# Shaping an antibody interface against AF_0905

Our target is the UPF0292 protein AF_0905 from Archaeoglobus fulgidus: MEDYKPFFEAIDELKEKSENGWVVVVEGKKDVRSLRAIGVSGEIVVFTGYASTADTLKDRKVIILTDSDAKGMEIEKGLVEALKTYGKIPDVEIKRKIFSNVRKEISKVEEISAFYEKISGIEL

Our starting binder is an antibody Fv: VH: EVQLVQSGAEVKKPGSSVKVSCKASGGTFSDYAISWVRQAPGQGLEWMGRIIPIFGDANYAQKFQGRVTITADESTSTAYMELSSLRSEDTAVYYCARESYTYDSSGRYYFDYWGQGTLVTVSS VL: NFMLTQPHSVSESPGKTVTISCTRSSGSIADNYVKWYQQRPGSAPTTVIYEDNQRPSGVPDRFSGSIDSSSNSASLTISGLKTEDEADYYCQSYDSSTYHWVFGGGTKLTVL

Modelled complex:
Amino acid sequence: MEDYKPFFEAIDELKEKSENGWVVVVEGKKDVRSLRAIGVSGEIVVFTGYASTADTLKDRKVIILTDSDAKGMEIEKGLVEALKTYGKIPDVEIKRKIFSNVRKEISKVEEISAFYEKISGIEL
Amino acid sequence: EVQLVQSGAEVKKPGSSVKVSCKASGGTFSDYAISWVRQAPGQGLEWMGRIIPIFGDANYAQKFQGRVTITADESTSTAYMELSSLRSEDTAVYYCARESYTYDSSGRYYFDYWGQGTLVTVSS
Amino acid sequence: NFMLTQPHSVSESPGKTVTISCTRSSGSIADNYVKWYQQRPGSAPTTVIYEDNQRPSGVPDRFSGSIDSSSNSASLTISGLKTEDEADYYCQSYDSSTYHWVFGGGTKLTVL
């Protein structure tokens, strides 16, 4: 049996929240394509800067899904702080759940779809 | 349209301090990180540290830890770098640079705009 | 912490191709994207390559970047060399463990 059950559960949670009006924030267009490939159907926003992105999202439910590396954590931290000025607390836990069980194999959001296909055997 | 304008050249004595300013215009100051990079005569580029202006969270290269202080003033769109306990080896051109993103990729960590540079001469 | 090592200088004739290497001392060159900067005398640096092999708008397509994991290095290749390409070139990468930028030592390109 594969140890990837927590990864799949986190992806399912991401998809469910996306379907229920949560906006997912990513670092770039390749991340958008990766998430669409695995079935994330709701709104996805590309980070363009701390203040500008937070202003766009100030009235929304937000999931921050930046890369699982030092730079992605830096962006996450700054965006959390920017959203705090609007009294918003974004979801940062889904990212931890996705990467905590697979970080030795992938660290970038753009890698999720190919990895998902590899370990599930499901063509995307 | 985006400009980073630095304060003018300075001549300093060993043991003193220097504070260089970097005023940003033509963009949203709170969207980006500001890095400081120096270049001694005939030498290469040396990264000194970075600040995220919206939150004042600074990070320093180990070589400069304890001697450099990087700050930002959001109300004036200005970043500052102060280097203390100056030595002759600190004679260099000091640049500020904006860390920016390209919309099309997830790995957009580069300095898209640079200040004109500030010559700091340390001599007895 | 790691270092990025570049040759001190390279030279080549107009119209030819030159390659500048950037070797990472520890950890993998593929861990973080590599950037390349051009600096002419008396000027601030400008970006010619980001994300290993991408060009900012306005940079000619004769500039290209690549990664070689087997030698743990990045390369900047300039084809159709022009005299205006004479400059210093720096590679740069991010140290994920410290949140620091690391520059290579720089390479002086002479176009003869």
């Amino acid at each position: 049996m594969e140890d990837y059950k927590p990864f799949f559960e986190a992806i399912d949670e991401l998809k469910e929240k996306s379907e229920n009006g949560w906006v997912v924030v990513v670092e770039g267009k390749k991340d958008v394509r990766s998430l669409r490939a695995i079935g994330v159907s709701g709104e996805i926003v590309v980070f363009t800067g701390y203040a500008s992105t937070a202003d766009t999202l100030k009235d929304r439910k937000v999931i921050i899904l930046t890369d699982s590396d030092a730079k992605g954590m830096e962006i996450e931290k700054g965006l959390v702080e920017a959203l705090k000025t609007y009294g918003k607390i974004p979801d940062v836990e889904i990212k931890r759940k996705i990467f905590s069980n697979v970080r030795k194999e992938i660290s970038k959001v753009e890698e999720i779809s190919a990895f998902y296909e590899k370990i599930s055997g499901i063509e995307l | 349209e985006v400009q980073l304008v630095q304060s003018g050249a300075e001549v300093k004595k060993p043991g003193s301090s220097v504070k260089v300013s970097c005023k940003a215009s033509g963009g949203t100051f709170s969207d980006y990180a500001i890095s400081w990079v120096r270049q001694a005569p005939g030498q290469g580029l040396e990264w000194m540290g970075r600040i995220i202006p919206i939150f004042g969270d600074a990070n320093y290269a180990q070589k400069f830890q304890g001697r450099v202080t990087i700050t930002a003033d959001e109300s004036t769109s200005t970043a500052y770098m102060e280097l203390s306990s100056l030595r002759s080896e600190d004679t260099a051109v000091y640049y500020c640079a904006r860390e920016s993103y390209t919309y099309d990729s997830s790995g957009r960590y580069y300095f898209d705009y640079w200040g004109q540079g500030t010559l700091v001469t340390v001599s007895s | 912490n790691f270092m990025l090592t570049q040759p001190h200088s390279v030279s080549e004739s107009p119209g030819k191709t030159v390659t500048i290497s950037c070797t990472r001392s520890s950890g993998s060159i593929a861990d973080n994207y590599v950037k390349w900067y051009q600096q002419r005398p008396g000027s601030a640096p400008t970006t010619v390559i980001y994300e290993d092999n991408q060009r900012p708008s306005g940079v000619p397509d004769r500039f290209s970047g690549s990664i070689d994991s087997s030698s743990n290095s990045a390369s900047l290749t300039i084809s159709g060399l022009k005299t205006e390409d004479e400059a210093d070139y720096y590679c740069q990468s991010y140290d994920s463990s410290t949140y620091h930028w690391v520059f290579g030592g720089g390479t002086k390109l002479t176009v003869l």

Everything we discuss comes from modeled structures, so take each effect on binding as a prediction, not a measurement. H: and L: mark the antibody's heavy and light chains, and unprefixed residues belong to the target. Numbering runs sequentially along each chain.

Let's walk across the site. In CDR-H1, H:Asp31 hydrogen bonds to the backbone from Tyr50 to Ser52. In CDR-H2, H:Ile52 and H:Ile54 rest against Tyr50, H:Phe55 covers Gly78 and Glu81, and H:Arg50 pairs with Glu74. In CDR-H3, H:Glu99 forms a salt bridge with Lys71, H:Tyr101 meets Phe47, and H:Tyr109 lies against Lys71 and Ile75. Light-chain tyrosines touch Ala70, Lys71 and Lys108.

## The polar contacts and CDR-H3

We begin with H:p.Asp31Tyr, H:p.Glu99Trp and L:p.Tyr33Asp, which make for a far worse predicted binder. The original residues supply hydrogen bonds around Ser52, the Lys71 salt bridge and contact with Lys108, while the mutant has no reliable placement. Trading polar partners for bulky rings may be responsible, but we cannot single out one mutation.

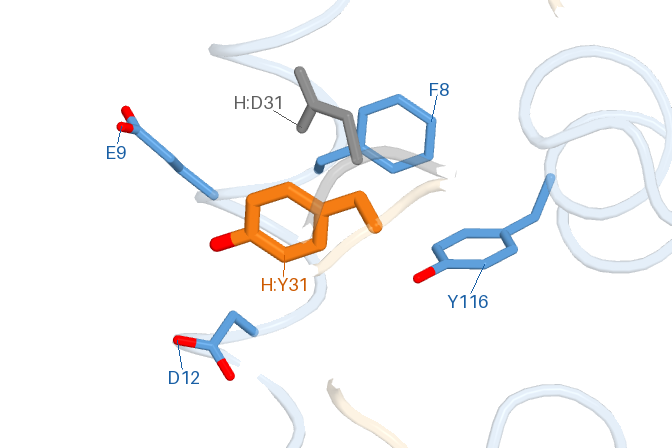
H:p.Asp31Tyr, with the old binder overlaid on the new pose, shows the old side chain in gray, the new in orange, and target Phe8, Glu9, Asp12 and Tyr116 in blue. Dashes in these pictures mark polar contacts in a single prediction; the discussion ignores those that don't recur across predictions.

The step combining H:p.Asp104Glu, H:p.Ser106Gly and H:p.Gly107Lys is worth a look, because it slightly impairs predicted binding. Positions H:104 and H:106 only graze the target before and after. Where glycine has no lasting contact, H:Lys107 forms salt bridges with Asp31, Asp67 and Glu110. But the pose shifts, separating H:Glu99 from Lys71 and H:Ile52 from Glu74, which may offset the gain. We keep the starting design.

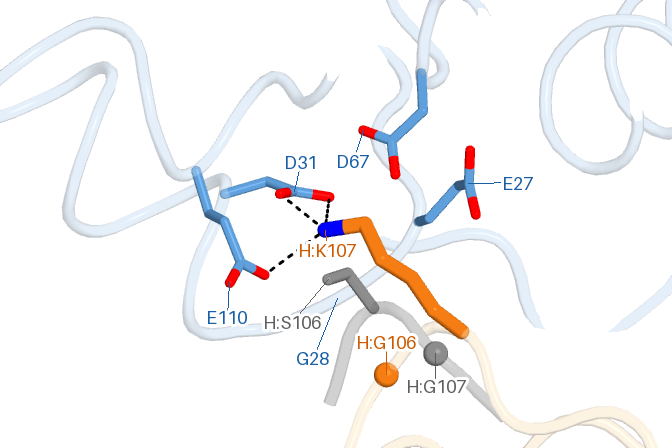
H:p.Gly107Lys and H:p.Ser106Gly appear with target Glu27, Asp31, Asp67 and Glu110.

The predicted outcome of H:p.Gly107Lys with H:p.Arg108Thr is a large improvement in target engagement. Lysine again reaches the acidic cluster, while threonine gives up arginine's contact with Glu27. The binder repositions, H:Tyr101 bonds to Glu27's backbone, and the H:Glu99 bridge again disappears. Charge complementarity probably helps, though the previous step suggests that its value depends on the surrounding loop. This pair gives us the current lead.

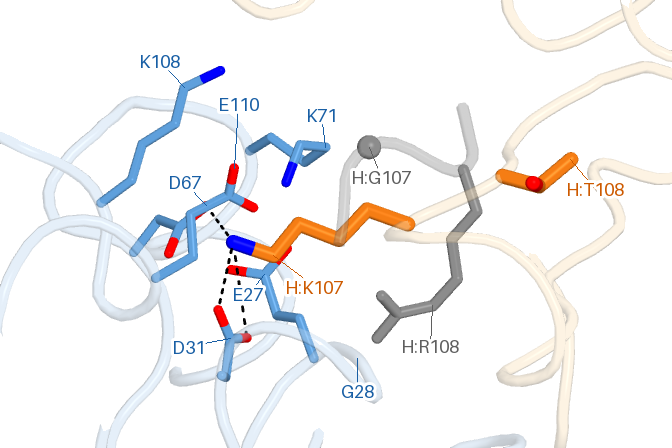
H:p.Gly107Lys and H:p.Arg108Thr appear with target Glu27, Asp31, Asp67 and Glu110.

## Around the rim

Following H:p.Asp57Glu and L:p.Asn32Asp, predicted binding is reduced. Both positions go from no stable contact to salt bridges, with Lys77 and Lys71 respectively. Meanwhile, backbone hydrogen bonds from H:Ser30 to Ala51 and H:Asp31 to Tyr50 are lost. The new charge pairs apparently fail to repay their cost, and we drop them.

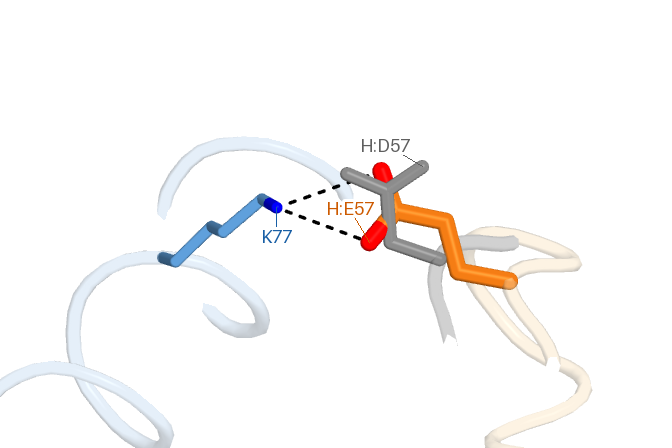
H:p.Asp57Glu is shown with target Lys77.

Next, H:p.Thr28Val makes for an essentially unchanged binder in the prediction. Threonine brushes Ala51, and valine brushes Ala51 and Ser52. This position seems too peripheral for such a modest swap to matter, so threonine stays.

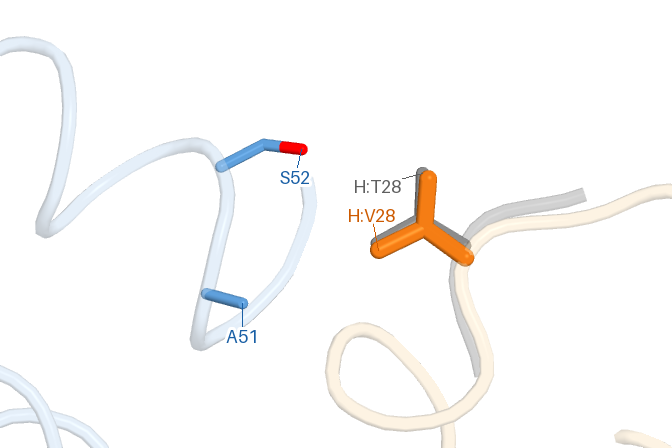
H:p.Thr28Val is shown with target Ala51 and Ser52.

Now consider H:p.Thr102Val, H:p.Asp104Glu and H:p.Ser106Gly, instructive because they hardly move predicted binding. Position H:102 remains without a steady partner, and glutamate preserves aspartate's salt bridge to Lys29. Glycine loses serine's contact with Lys30, at no evident net cost. The current lead stands.

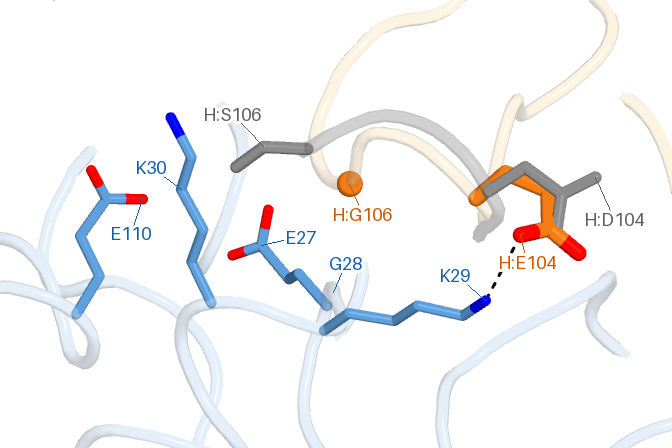
H:p.Asp104Glu and H:p.Ser106Gly appear with target Glu27, Gly28, Lys29 and Lys30.

For L:p.Asn32Asp alone, the computed outcome is a loss of engagement. Aspartate again bridges to Lys71 where asparagine has no regular partner, and the same CDR-H1 backbone bonds disappear. Here we can assign the loss to one mutation, perhaps acting through adjustments across the interface. We keep asparagine.

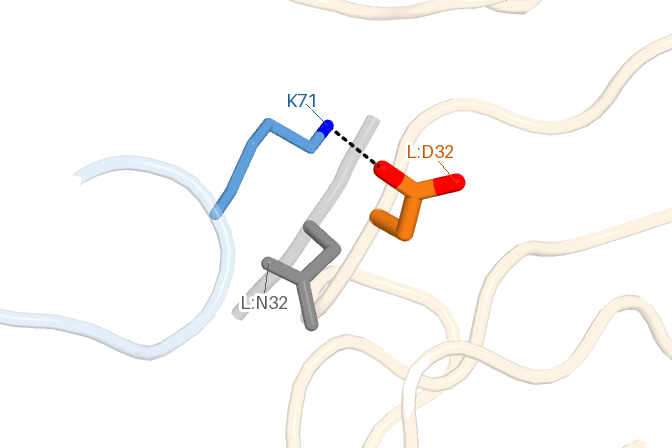
L:p.Asn32Asp is shown with target Lys71.

## The acidic cluster and the Lys77 helix

Following H:p.Lys107Arg and H:p.Tyr109Trp, modeled binding is sharply reduced. In the current lead, lysine engages the acidic cluster and tyrosine rests on Lys71 and Ile75. Enlarging both might crowd the loop, but without a trustworthy pose, contacts cannot tell us. We discard the pair.

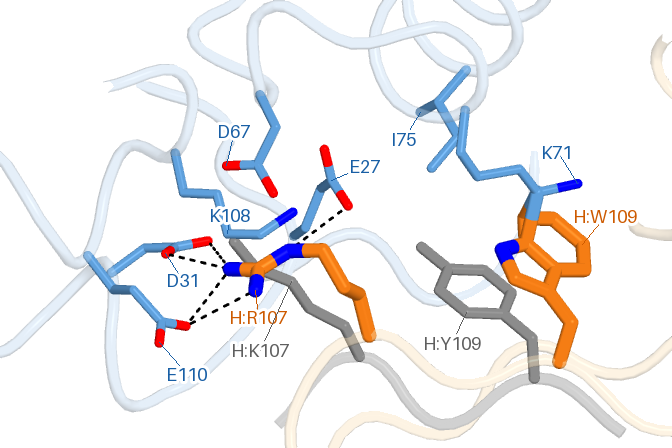
H:p.Lys107Arg and H:p.Tyr109Trp appear with target Asp31, Asp67, Lys71, Ile75 and Glu110.

Together, H:p.Phe55Tyr, H:p.Tyr103Asp and H:p.Lys107Arg make for a slightly better predicted binder. H:Tyr55 keeps the ring's contacts with Lys77 and Glu81 and adds Gly78. Position H:103 leaves Val46 and Thr48 for a salt bridge and backbone hydrogen bond with Lys29. H:Arg107 gives up the acidic cluster and lies against Lys108. The gains may just outweigh that loss, and all three mutations enter the current lead.

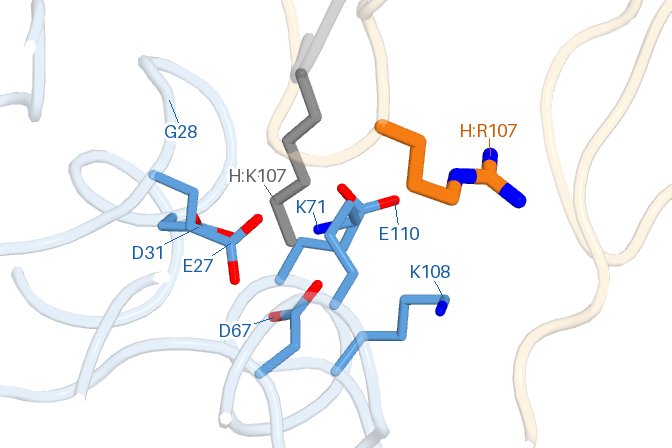
H:p.Lys107Arg is shown with target Asp31, Asp67, Lys108 and Glu110.

The pairing of H:p.Asp57Glu and L:p.His100Gly deserves a look, because it impairs predicted binding. By now H:Asp57 bridges to Lys77, and the longer glutamate loses that link. Position L:100 has no persistent target contact either way, though glycine could loosen its loop. Elsewhere, like charges approach: H:Arg50 nears Lys71, and H:Glu99 nears Glu74. Neither mutation is kept.

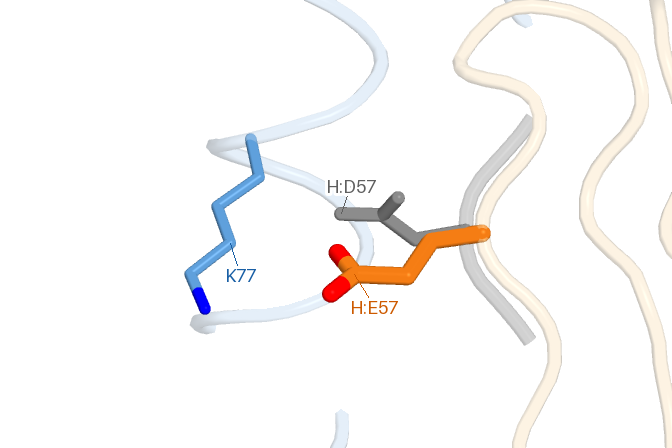
H:p.Asp57Glu is drawn with target Lys77.

## The aromatic contacts

The expected outcome of H:p.Tyr55Lys with H:p.Tyr109Lys is a large loss of engagement. The tyrosines cover surfaces that include Lys77 and Lys71 respectively, so lysines plausibly sacrifice packing and add repulsion. The mutant cannot be placed with confidence, leaving that explanation untested. The current lead holds.

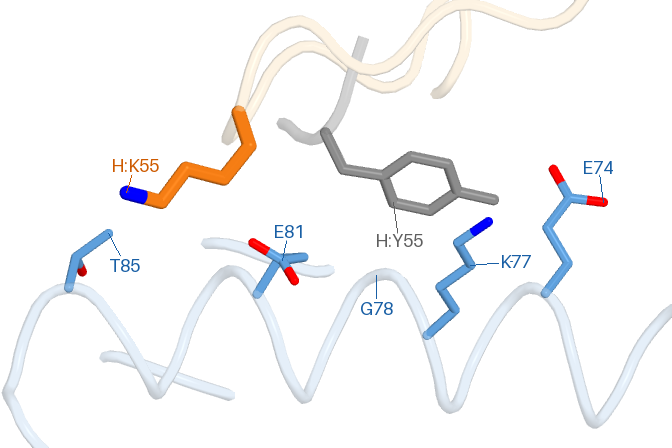
H:p.Tyr55Lys is shown with target Glu74, Lys77, Gly78 and Glu81.

Following H:p.Tyr109Trp and L:p.Asn32Asp, computed binding is reduced. Tryptophan retains tyrosine's contacts with Lys71 and Ile75 and adds Phe47, while aspartate loses asparagine's faint touch on Lys108. Backbone bonds to Ala51 and Ala70 also go. Its earlier result makes L:Asp32 a suspect, though this step cannot separate the mutations. We set both aside.

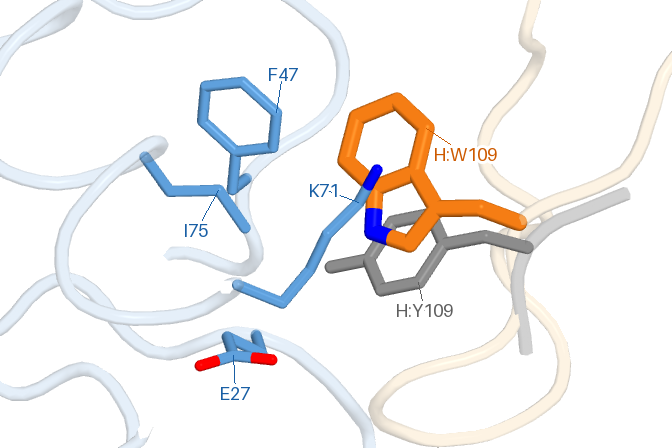
H:p.Tyr109Trp is shown with target Glu27, Phe47, Lys71 and Ile75.

Combining H:p.Ser106Gly and H:p.Tyr109Trp makes for a binder predicted to be about the same. Glycine forfeits the hydrogen bonds serine now makes with Asp67, Glu110 and Lys71. The ring at H:109 moves from Lys71 and Ile75 to Phe47 and Tyr50, and H:Arg107 gains a bridge to Glu27. These exchanges seem to cancel, so we retain the current lead.

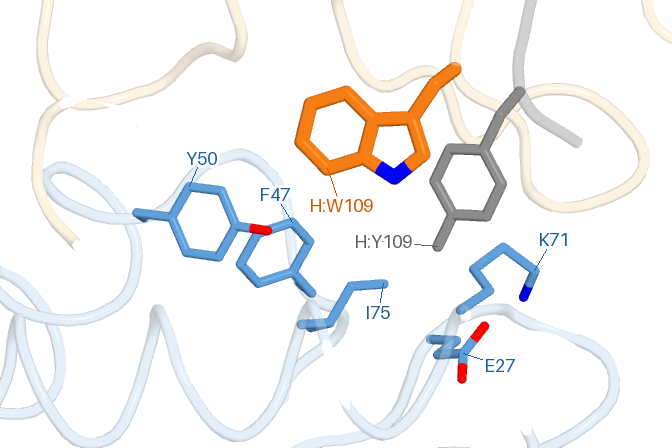
H:p.Tyr109Trp is drawn with target Phe47, Tyr50, Lys71 and Ile75.

The step with H:p.Ala33His, H:p.Asn59Tyr and H:p.Tyr109Trp merits a look, because it improves predicted binding. Where alanine makes no sustained contact, histidine presses against Tyr50 and hydrogen bonds to it. Tryptophan again turns to Phe47 and Tyr50, H:Tyr101 takes over Ile75, and position H:59 still only skims Glu74. Fuller coverage of the aromatic patch may explain the gain, though no mutation earns sole credit. Notice that the CDR-H1 backbone-to-backbone bonds are lost here too, so they appear dispensable. We keep all three mutations.

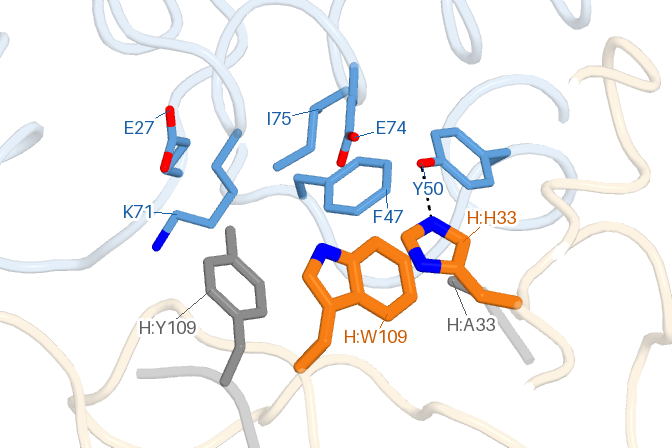
H:p.Tyr109Trp and H:p.Ala33His appear with target Phe47, Tyr50, Glu74 and Ile75.

## The whole interface

That design is our best overall, with a confidently modeled interface and predicted binding far better than at the start. It carries H:p.Ala33His, H:p.Phe55Tyr, H:p.Asn59Tyr, H:p.Tyr103Asp, H:p.Gly107Arg, H:p.Arg108Thr and H:p.Tyr109Trp, with the light chain unchanged.

Here is its sequence: VH: EVQLVQSGAEVKKPGSSVKVSCKASGGTFSDYHISWVRQAPGQGLEWMGRIIPIYGDAYYAQKFQGRVTITADESTSTAYMELSSLRSEDTAVYYCARESYTDDSSRTWYFDYWGQGTLVTVSS VL: NFMLTQPHSVSESPGKTVTISCTRSSGSIADNYVKWYQQRPGSAPTTVIYEDNQRPSGVPDRFSGSIDSSSNSASLTISGLKTEDEADYYCQSYDSSTYHWVFGGGTKLTVL

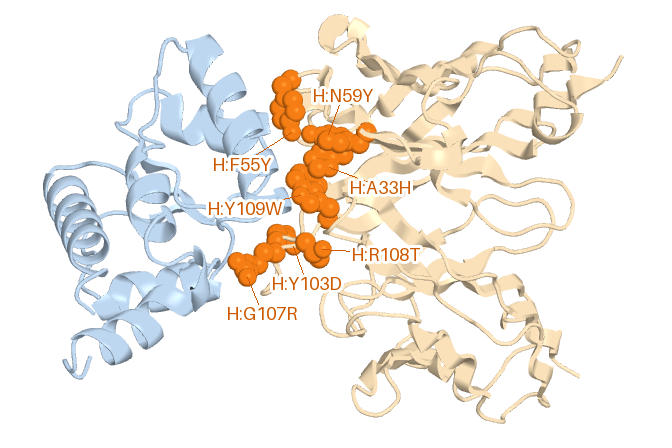
The final complex shows the target in pale blue, the binder in pale orange, and side chains that differ from the start as orange spheres.

So what does this target want? The predictions favor a long, positive side chain at H:107, accompanied by threonine at H:108. In the final model, H:Arg107 bridges to Glu27, Asp31, Asp67 and Glu110. Around Phe47 and Tyr50, they favor rings at H:33, H:101 and H:109, backed by the hydrophobic H:Ile52 and H:Ile54, although tryptophan's value at H:109 depends on its company. Along the neighboring helix, they retain an aromatic at H:55, H:Arg50 opposite Glu74, the short acid H:Asp57 opposite Lys77, and L:Tyr99 on Ala70. H:Asp31 supplies a compact hydrogen-bond acceptor for the backbone around Ser52.

The predictions disfavor aspartate at L:32. They also disfavor the combinations that put bulky rings at H:31 and H:99, lysines at H:55 and H:109, or glutamate at H:57. Above all, they favor charge pairs that fit the surrounding interface, since a new salt bridge alone does not ensure better predicted binding.